The target is a stress-response A/B barrel domain-containing protein from Trichoderma.

Target sequence: MAIIHLVLLAFKADAAPEAIADANAGLLALKDNCLHATTKTPYIKSVTGGINNSPEGRNNGLTHGFSFEFGSFEDRAYYLKEDPAHQSLVAKLIPIVEKLTVFDYETGVFQ

Starting minibinder: GKIVARLTEAEAFDILFEKIDKGLAFFIPIESEGKMGIALVAIINGKPYLYDFNTKEVEEISDKEFEELKELDEELMERYFM

Structure prediction before any mutation:
Amino acid sequence: MAIIHLVLLAFKADAAPEAIADANAGLLALKDNCLHATTKTPYIKSVTGGINNSPEGRNNGLTHGFSFEFGSFEDRAYYLKEDPAHQSLVAKLIPIVEKLTVFDYETGVFQ
Amino acid sequence: GKIVARLTEAEAFDILFEKIDKGLAFFIPIESEGKMGIALVAIINGKPYLYDFNTKEVEEISDKEFEELKELDEELMERYFM
């Protein structure tokens, strides 16, 4: 079973290019930096990200996408509510993010 | 408040063990030394402190300042839950 956490965002028009680069790197680095509270080992199964390249023009102003895979609902709950690597990164992103959309699903679950 | 210590980032993260879950620690965006960064706000032995990641300094803050920053954190986390 896999839980997919999608984060689509747009940066503010006045965000510095180096701040955007740091944000992209920080989001990808969560794969290594988010550690389980007890084992102190990485628990995020996969992190990918990139700039929208869809030619369809249906991105609703969102320019960057990130996909996180968790092995359990417990791991996702820890990530969202407690993980300090995640929380400190969010605090860094707040001043430069203009628009954010989050969408989560469990693979194969449609009911 | 007054500066009472300097810490490395690793030392600051060590303060967080179990405190975030209890609402005794959180991160906020700040501007200091003319640039954006983050701060860690935490209760340590019943007293509130702020650690500035730009300066690496720990400042004592008032209970009133702590509560104001905690409310800000709650508002920001609700809006930027990612």
């Amino acid at each position: 079973m896999a839980i997919i956490h999608l984060v689509l965002l747009a940066f503010k028009a006045d965000a510095a290019p180096e701040a955007i680069a740091d944000a992209n790197a920080g989001l990808l680095a969560l794969k290594d930096n988010c550690l389980h509270a007890t084992t102190k080992t990485p628990y995020i199964k996969s992190v990918t990200g990139g700039i929208n390249n869809s030619p369809e023009g249906r991105n609703n102003g969102l320019t960057h996408g990130f996909s996180f895979e968790f092995g359990s609902f417990e791991d996702r709950a820890y990530y969202l509510k407690e993980d300090p690597a995640h929380q400190s990164l969010v605090a860094k992103l707040i001043p430069i993010v203009e628009k954010l959309t989050v969408f989560d699903y469990e693979t194969g679950v449609f009911q | 408040g007054k500066i009472v210590a300097r810490l490395t980032e690793a030392e600051a993260f060590d303060i967080l063990f179990e405190k975030i879950d209890k609402g005794l620690a959180f991160f906020i965006p700040i501007e200091s030394e003319g640039k954006m960064g983050i701060a860690l706000v935490a209760i340590i032995n019943g007293k509130p402190y702020l650690y500035d990641f730009n300066t690496k300094e720990v400042e004592e803050i008032s209970d009133k300042e702590f509560e104001e920053l905690k409310e800000l954190d709650e508002e920001l986390m609700e809006r930027y839950f990612m």

Every structure and binding outcome here is predicted from a computed model, and none is measured.

## Step 1: I28R/L76E

Q: After the binder replacements I28R/L76E, is the design predicted to attach better than the starting one, our first reference?

A: No, it is predicted to attach far less well. Binder I28, in strand 2, grazes target A91, while binder L76, in helix 2, rests against target I94. With both charged, no reliable bound structure emerges. Charge probably suits these nonpolar partners poorly, but the two effects cannot be separated.

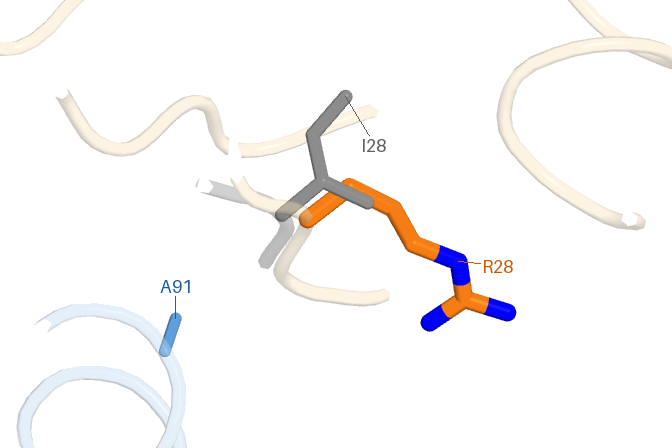
I28R is overlaid on the reference pose near target A91, with the old side chain gray, the new one orange and the target blue. The close-ups each come from a single predicted structure, whose polar contacts are dashed; the description keeps to bonds found in a majority of the models.

## Step 2: Y80F

Q: Is it true, as my colleague thinks, that Y80F is predicted to bind more poorly than the reference?

A: No, predicted binding is comparable. Either ring in binder helix 2 lies against target I94 and V97, suggesting that the hydroxyl adds little at this hydrophobic patch. The reference keeps Y80.

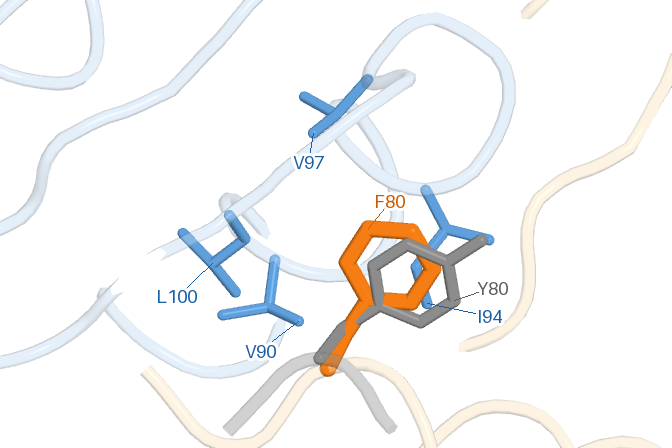
Y80F is shown with target V90, I94, V97 and L100.

## Step 3: D21P

Q: Is D21P expected to bind more tightly or more loosely than the reference?

A: Neither; it is expected to bind about as well. Binder D21, in helix 1, sits against target E82, which is also negative. Proline keeps the contact and removes the like charge, so any repulsion seems minor here, or its relief is offset. The replacement is set aside.

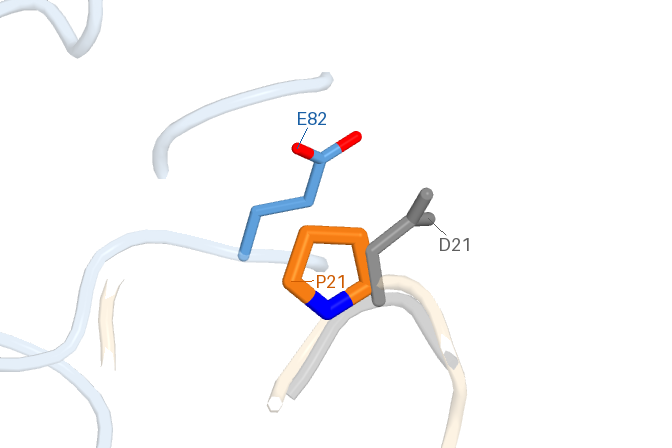
D21P is shown beside target E82.

## Step 4: M82T

Q: Does M82T improve predicted binding, or is it a liability?

A: It is a large predicted liability. M82, the binder's last residue, nestles among target V7, V90, L93 and L100. With threonine, the binder cannot be placed confidently. A short, polar side chain probably cannot fill this hydrophobic pocket as flexible methionine does.

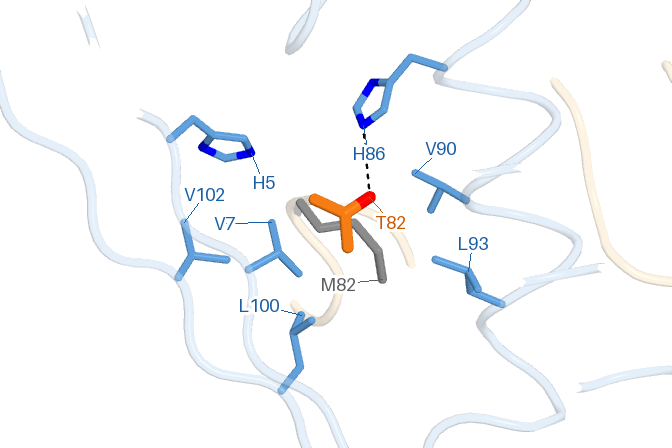
M82T is shown with target residues including V7, V90, L93 and L100.

## Step 5: F81G

Q: In your view, is F81G a gain or a loss for predicted binding?

A: Seemingly a gain, as modelled. F81, in the binder's terminal loop, leans on target L80, whereas glycine only brushes target L100 and V102. Binder M82 also loses its contact with target V90, so contacts alone do not explain the improvement. Glycine may let the tail settle with less strain. The F81G variant becomes the reference.

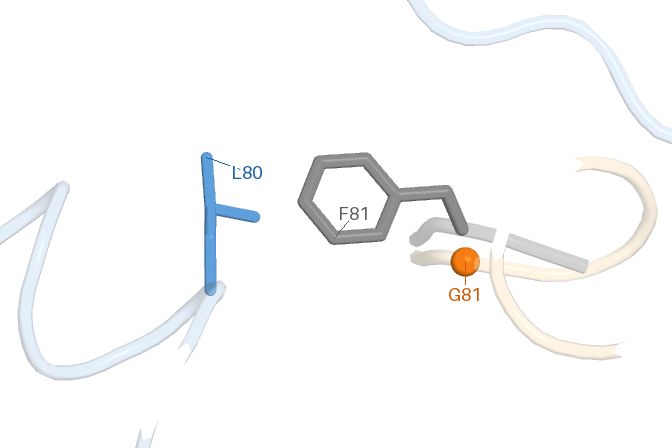
F81G is shown beside target L80.

## Step 6: L76V

Q: Could you say whether, after L76V, the binder is predicted to attach better than before?

A: No, predicted attachment is far poorer. Leucine in binder helix 2 meets target I94, and valine leaves the complex uncertain. Valine is still hydrophobic, but its shorter reach or its branching next to the backbone may spoil the fit.

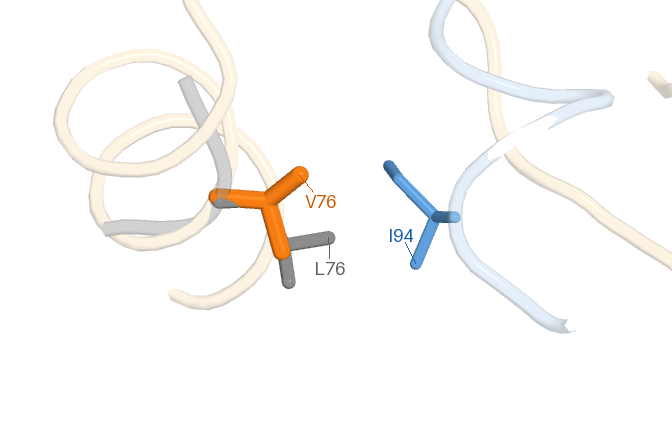
L76V is shown beside target I94.

## Step 7: L76I

Q: My colleague thinks L76I binds more poorly than the reference. Does the prediction agree?

A: Yes, predicted binding falls sharply. The contact of binder L76 with target I94 again gives way to an unreliable model. Isoleucine matches leucine in size, so shape is the likelier issue. Like valine, it branches at the beta carbon, which helices accommodate less readily.

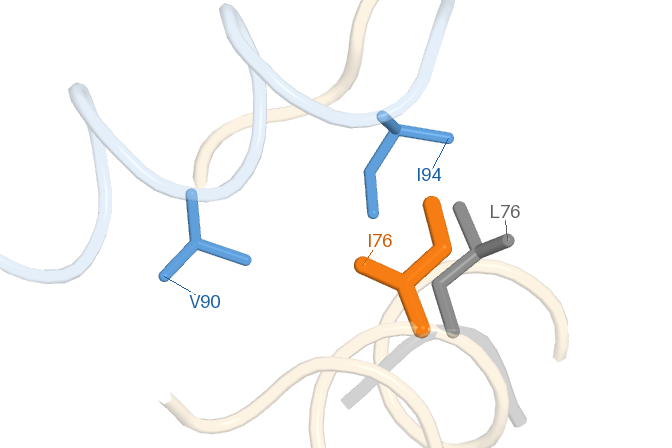
L76I is shown with target V90 and I94.

## Step 8: I38F/Y80F

Q: Would you tell me whether I38F/Y80F is modelled to bind more tightly or more loosely than the reference?

A: Much more loosely, by prediction. Binder I38, in strand 3, fits against target S88, A91 and K92, and binder Y80 meets target I94. The variant has no trustworthy placement. Y80F alone is neutral in the starting design, so suspicion falls on I38F, whose ring may crowd the target helix.

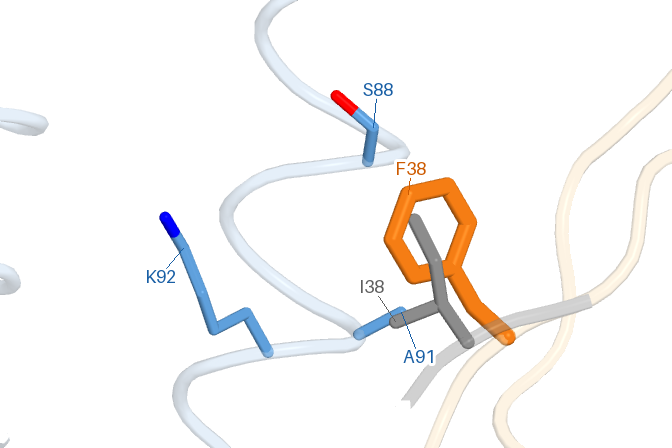
I38F is shown with target S88, A91 and K92.

## Step 9: P29R

Q: Is P29R predicted to improve binding, or to be a liability?

A: It is predicted to be a severe liability. Binder P29, in strand 2, tucks against target A91 and I94. With arginine, no convincing complex forms, plausibly because a long, charged side chain fits badly where a compact ring meets nonpolar surface.

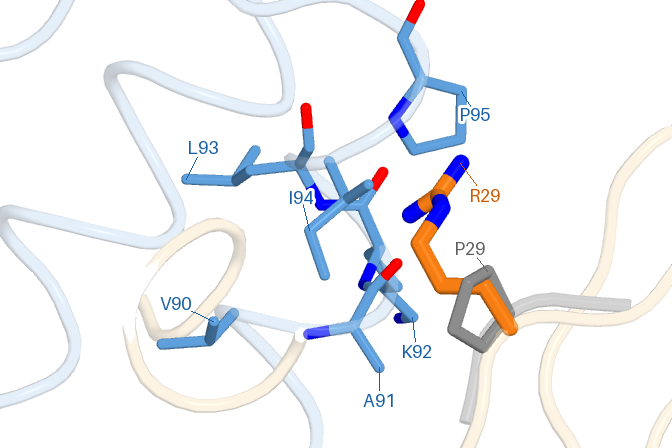
P29R is overlaid on the reference pose beside target V90 through P95.

## Step 10: F26N

Q: Would you call F26N a gain or a loss for computed binding?

A: Seemingly a heavy loss in computed binding. Binder F26, in strand 2, has no persistent target contact, yet asparagine leaves the bound arrangement in doubt. The cause may be indirect: the aromatic ring could support the binder's own fold.

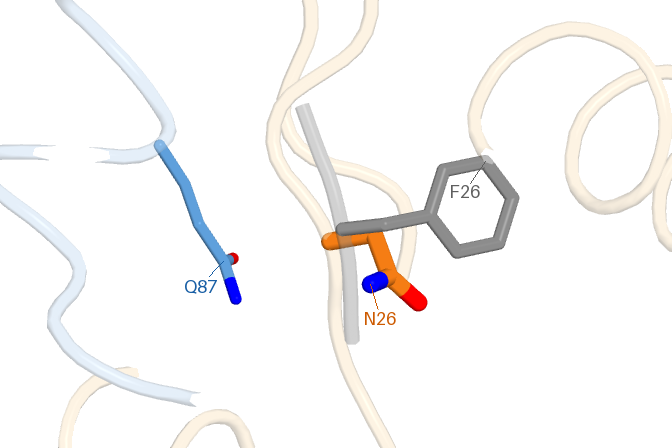
F26N is overlaid on the reference pose near target Q87.

## Step 11: D73Y

Q: After D73Y, is the binder expected to attach better than before?

A: Yes, it is expected to attach better. Aspartate in binder helix 2 makes no lasting contact with the target, while tyrosine just reaches target Q87. The larger, uncharged side chain may cover the interface edge better, though so light a touch is only a partial explanation. D73Y joins F81G in the reference.

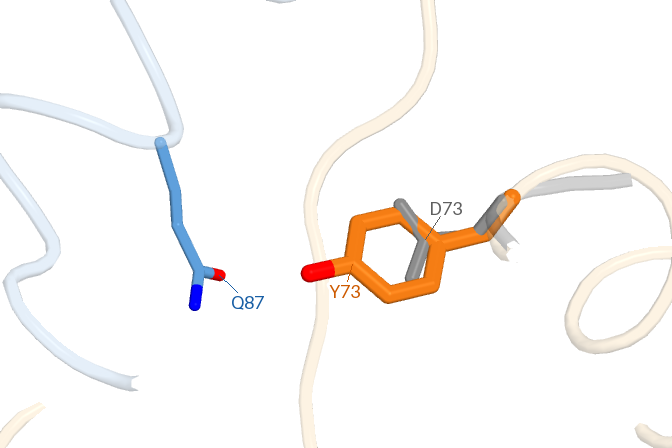
D73Y is shown beside target Q87.

## Step 12: E31P

Q: Is E31P predicted to bind more poorly than the reference, as my colleague thinks?

A: Yes, it is predicted to bind far more poorly. Neither residue at this position in binder strand 2 consistently touches the target, and binder M82 even gains a backbone hydrogen bond to target Y79. The contacts do not explain the loss. Proline, lacking a backbone NH, may distort the strand.

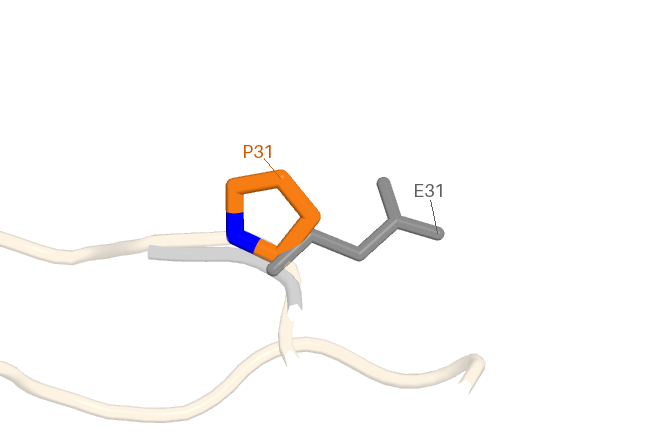
E31P is shown with no target residue near enough to draw.

## Step 13: L16A/D21P

Q: Is L16A/D21P predicted to bind more tightly or more loosely than the reference?

A: Far more tightly, by prediction. Both positions lie in binder helix 1. Alanine only skims target P84, where leucine sits snugly, and proline rests on target E82 without aspartate's like charge. Elsewhere, binder F27 gains a backbone hydrogen bond to target Q87, and binder Y73 closes against the same glutamine.

Less bulk and less repulsion may together let the binder seat better. D21P alone is neutral in the starting design and L16A is untested alone, so neither can take sole credit. Both enter the reference.

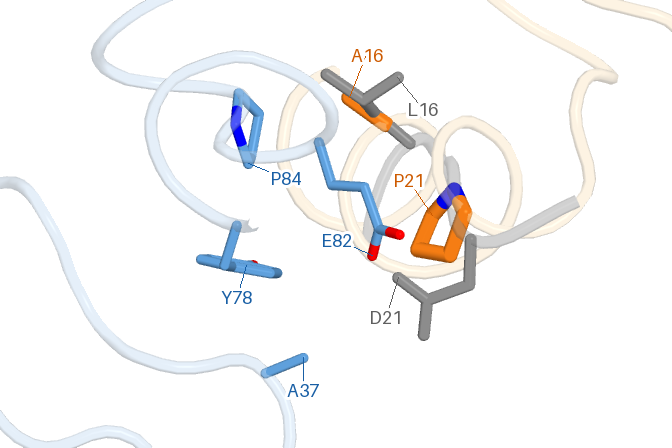
L16A/D21P is shown with target A37, Y78, E82 and P84.

## Step 14: F17Y

Q: Does F17Y improve modelled binding, or is it a liability?

A: Neither; it is neutral in the model. Tyrosine in binder helix 1 keeps phenylalanine's contact with target P84 and also reaches target A37, while binder A16 settles against target P84. The added contacts apparently bring no net benefit, and the reference keeps F17.

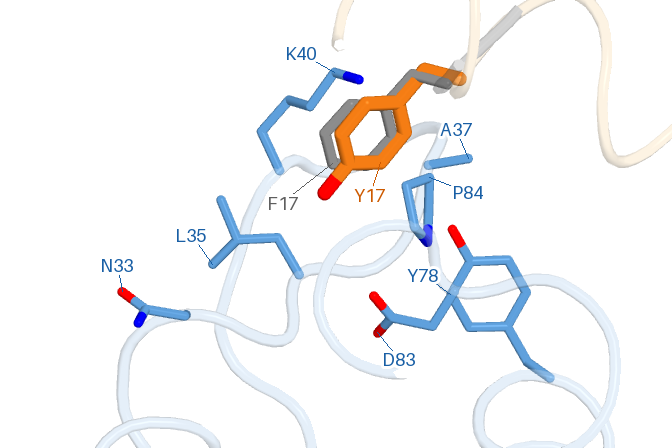
F17Y is shown with target residues including L35, A37, K40 and P84.

## Step 15: M82R

Q: Would you judge M82R a gain or a loss for predicted binding?

A: Seemingly a large predicted loss. Binder M82 now lies among target V7, L93 and L100, with a backbone hydrogen bond to target H5. Arginine trades all this for contact with target V102. Target Q87 gains binder I20 as a partner but loses its hydrogen bond with binder F27 and its close fit with binder Y73. Burying a charge in the pocket is probably too costly.

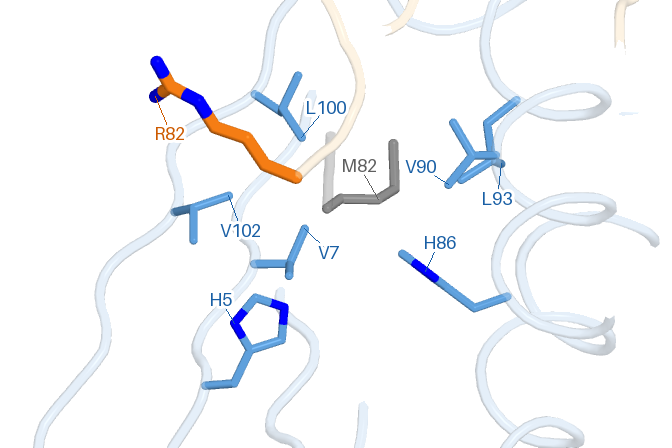
M82R is shown with target residues including H5, V7, L93, L100 and V102.

## Step 16: M82D

Q: With M82D, is the binder predicted to attach better than the reference?

A: No, its predicted attachment is much weaker. Aspartate at the binder's end likewise gives up target H5, V7, L93 and L100 for V102, and a new contact between binder I20 and target Q87 does not compensate. Threonine and both charges fare badly, suggesting that the pocket needs a nonpolar occupant.

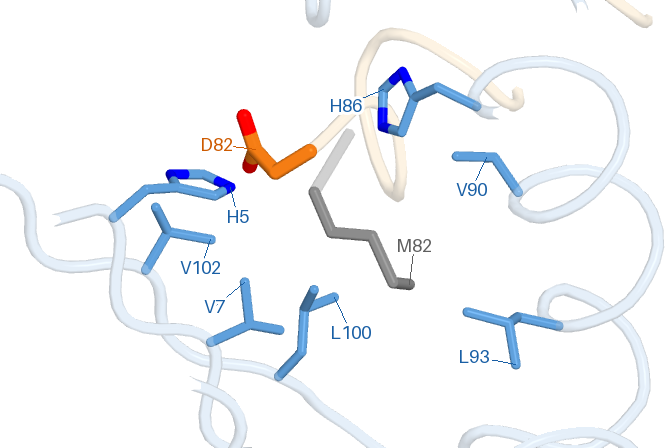
M82D is shown with target residues including H5, V7, L93, L100 and V102.

## Step 17: F17K

Q: My colleague expects F17K to bind more poorly than the reference. Is that the prediction?

A: No, predicted binding is comparable. Lysine in binder helix 1 loses the ring's contact with target P84 and approaches the similarly charged target K40. At target Q87, binder I20 gains a contact, while the hydrogen bond from binder F27 and the packing of binder Y73 disappear. The contacts do not explain this tolerance. The reference is unchanged.

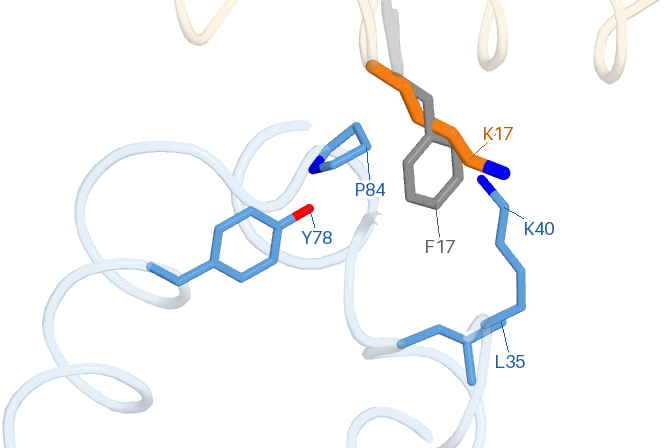
F17K is shown with target L35, K40, Y78 and P84.

## The design and its interface

The best design overall is L16A/D21P/D73Y/F81G, predicted to bind far better than the start.

Its sequence: GKIVARLTEAEAFDIAFEKIPKGLAFFIPIESEGKMGIALVAIINGKPYLYDFNTKEVEEISDKEFEELKELYEELMERYGM

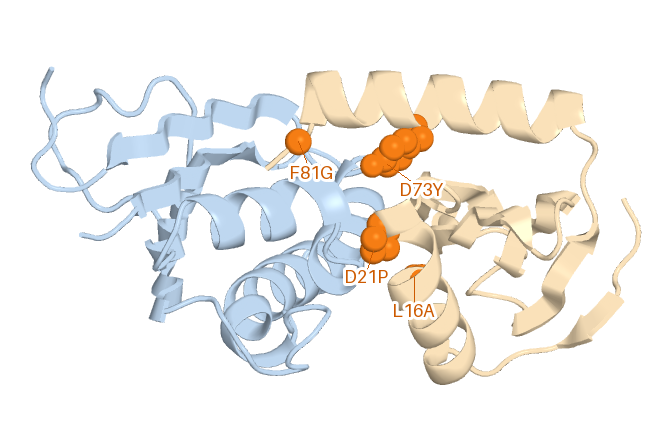
The final complex shows the target in pale blue and the binder in pale orange, with side chains that differ from the start as orange spheres.

The predictions favor a mostly nonpolar binder face along the target's helical stretch from E82 to I94. Binder F13, I20 and F27 gather around target P84, while binder P29, M36 and I38 cover the region from target S88 to P95. Binder M77 meets target V90, and binder L76 and Y80 meet target I94. Target Q87 supplies hydrogen bonds with binder Y73 and F27, although the latter bond appears dispensable.

Among the binder side chains tried, the predictions favor methionine at 82 for the pocket of target V7, L93 and L100, leucine at 76, proline at 29 and probably isoleucine at 38. They also favor glycine at 81, tyrosine at 73, and alanine at 16 paired with proline at 21. Position 17 accepts phenylalanine, tyrosine or lysine, and position 80 seems to take phenylalanine as well as tyrosine.

They argue against polar or charged residues at binder position 82, beta branching at 76, arginine at 29, charges at 28 and 76 together, and probably extra bulk at 38. Strand 2 deserves care even away from the target contacts, since F26N and E31P both sharply weaken predicted binding.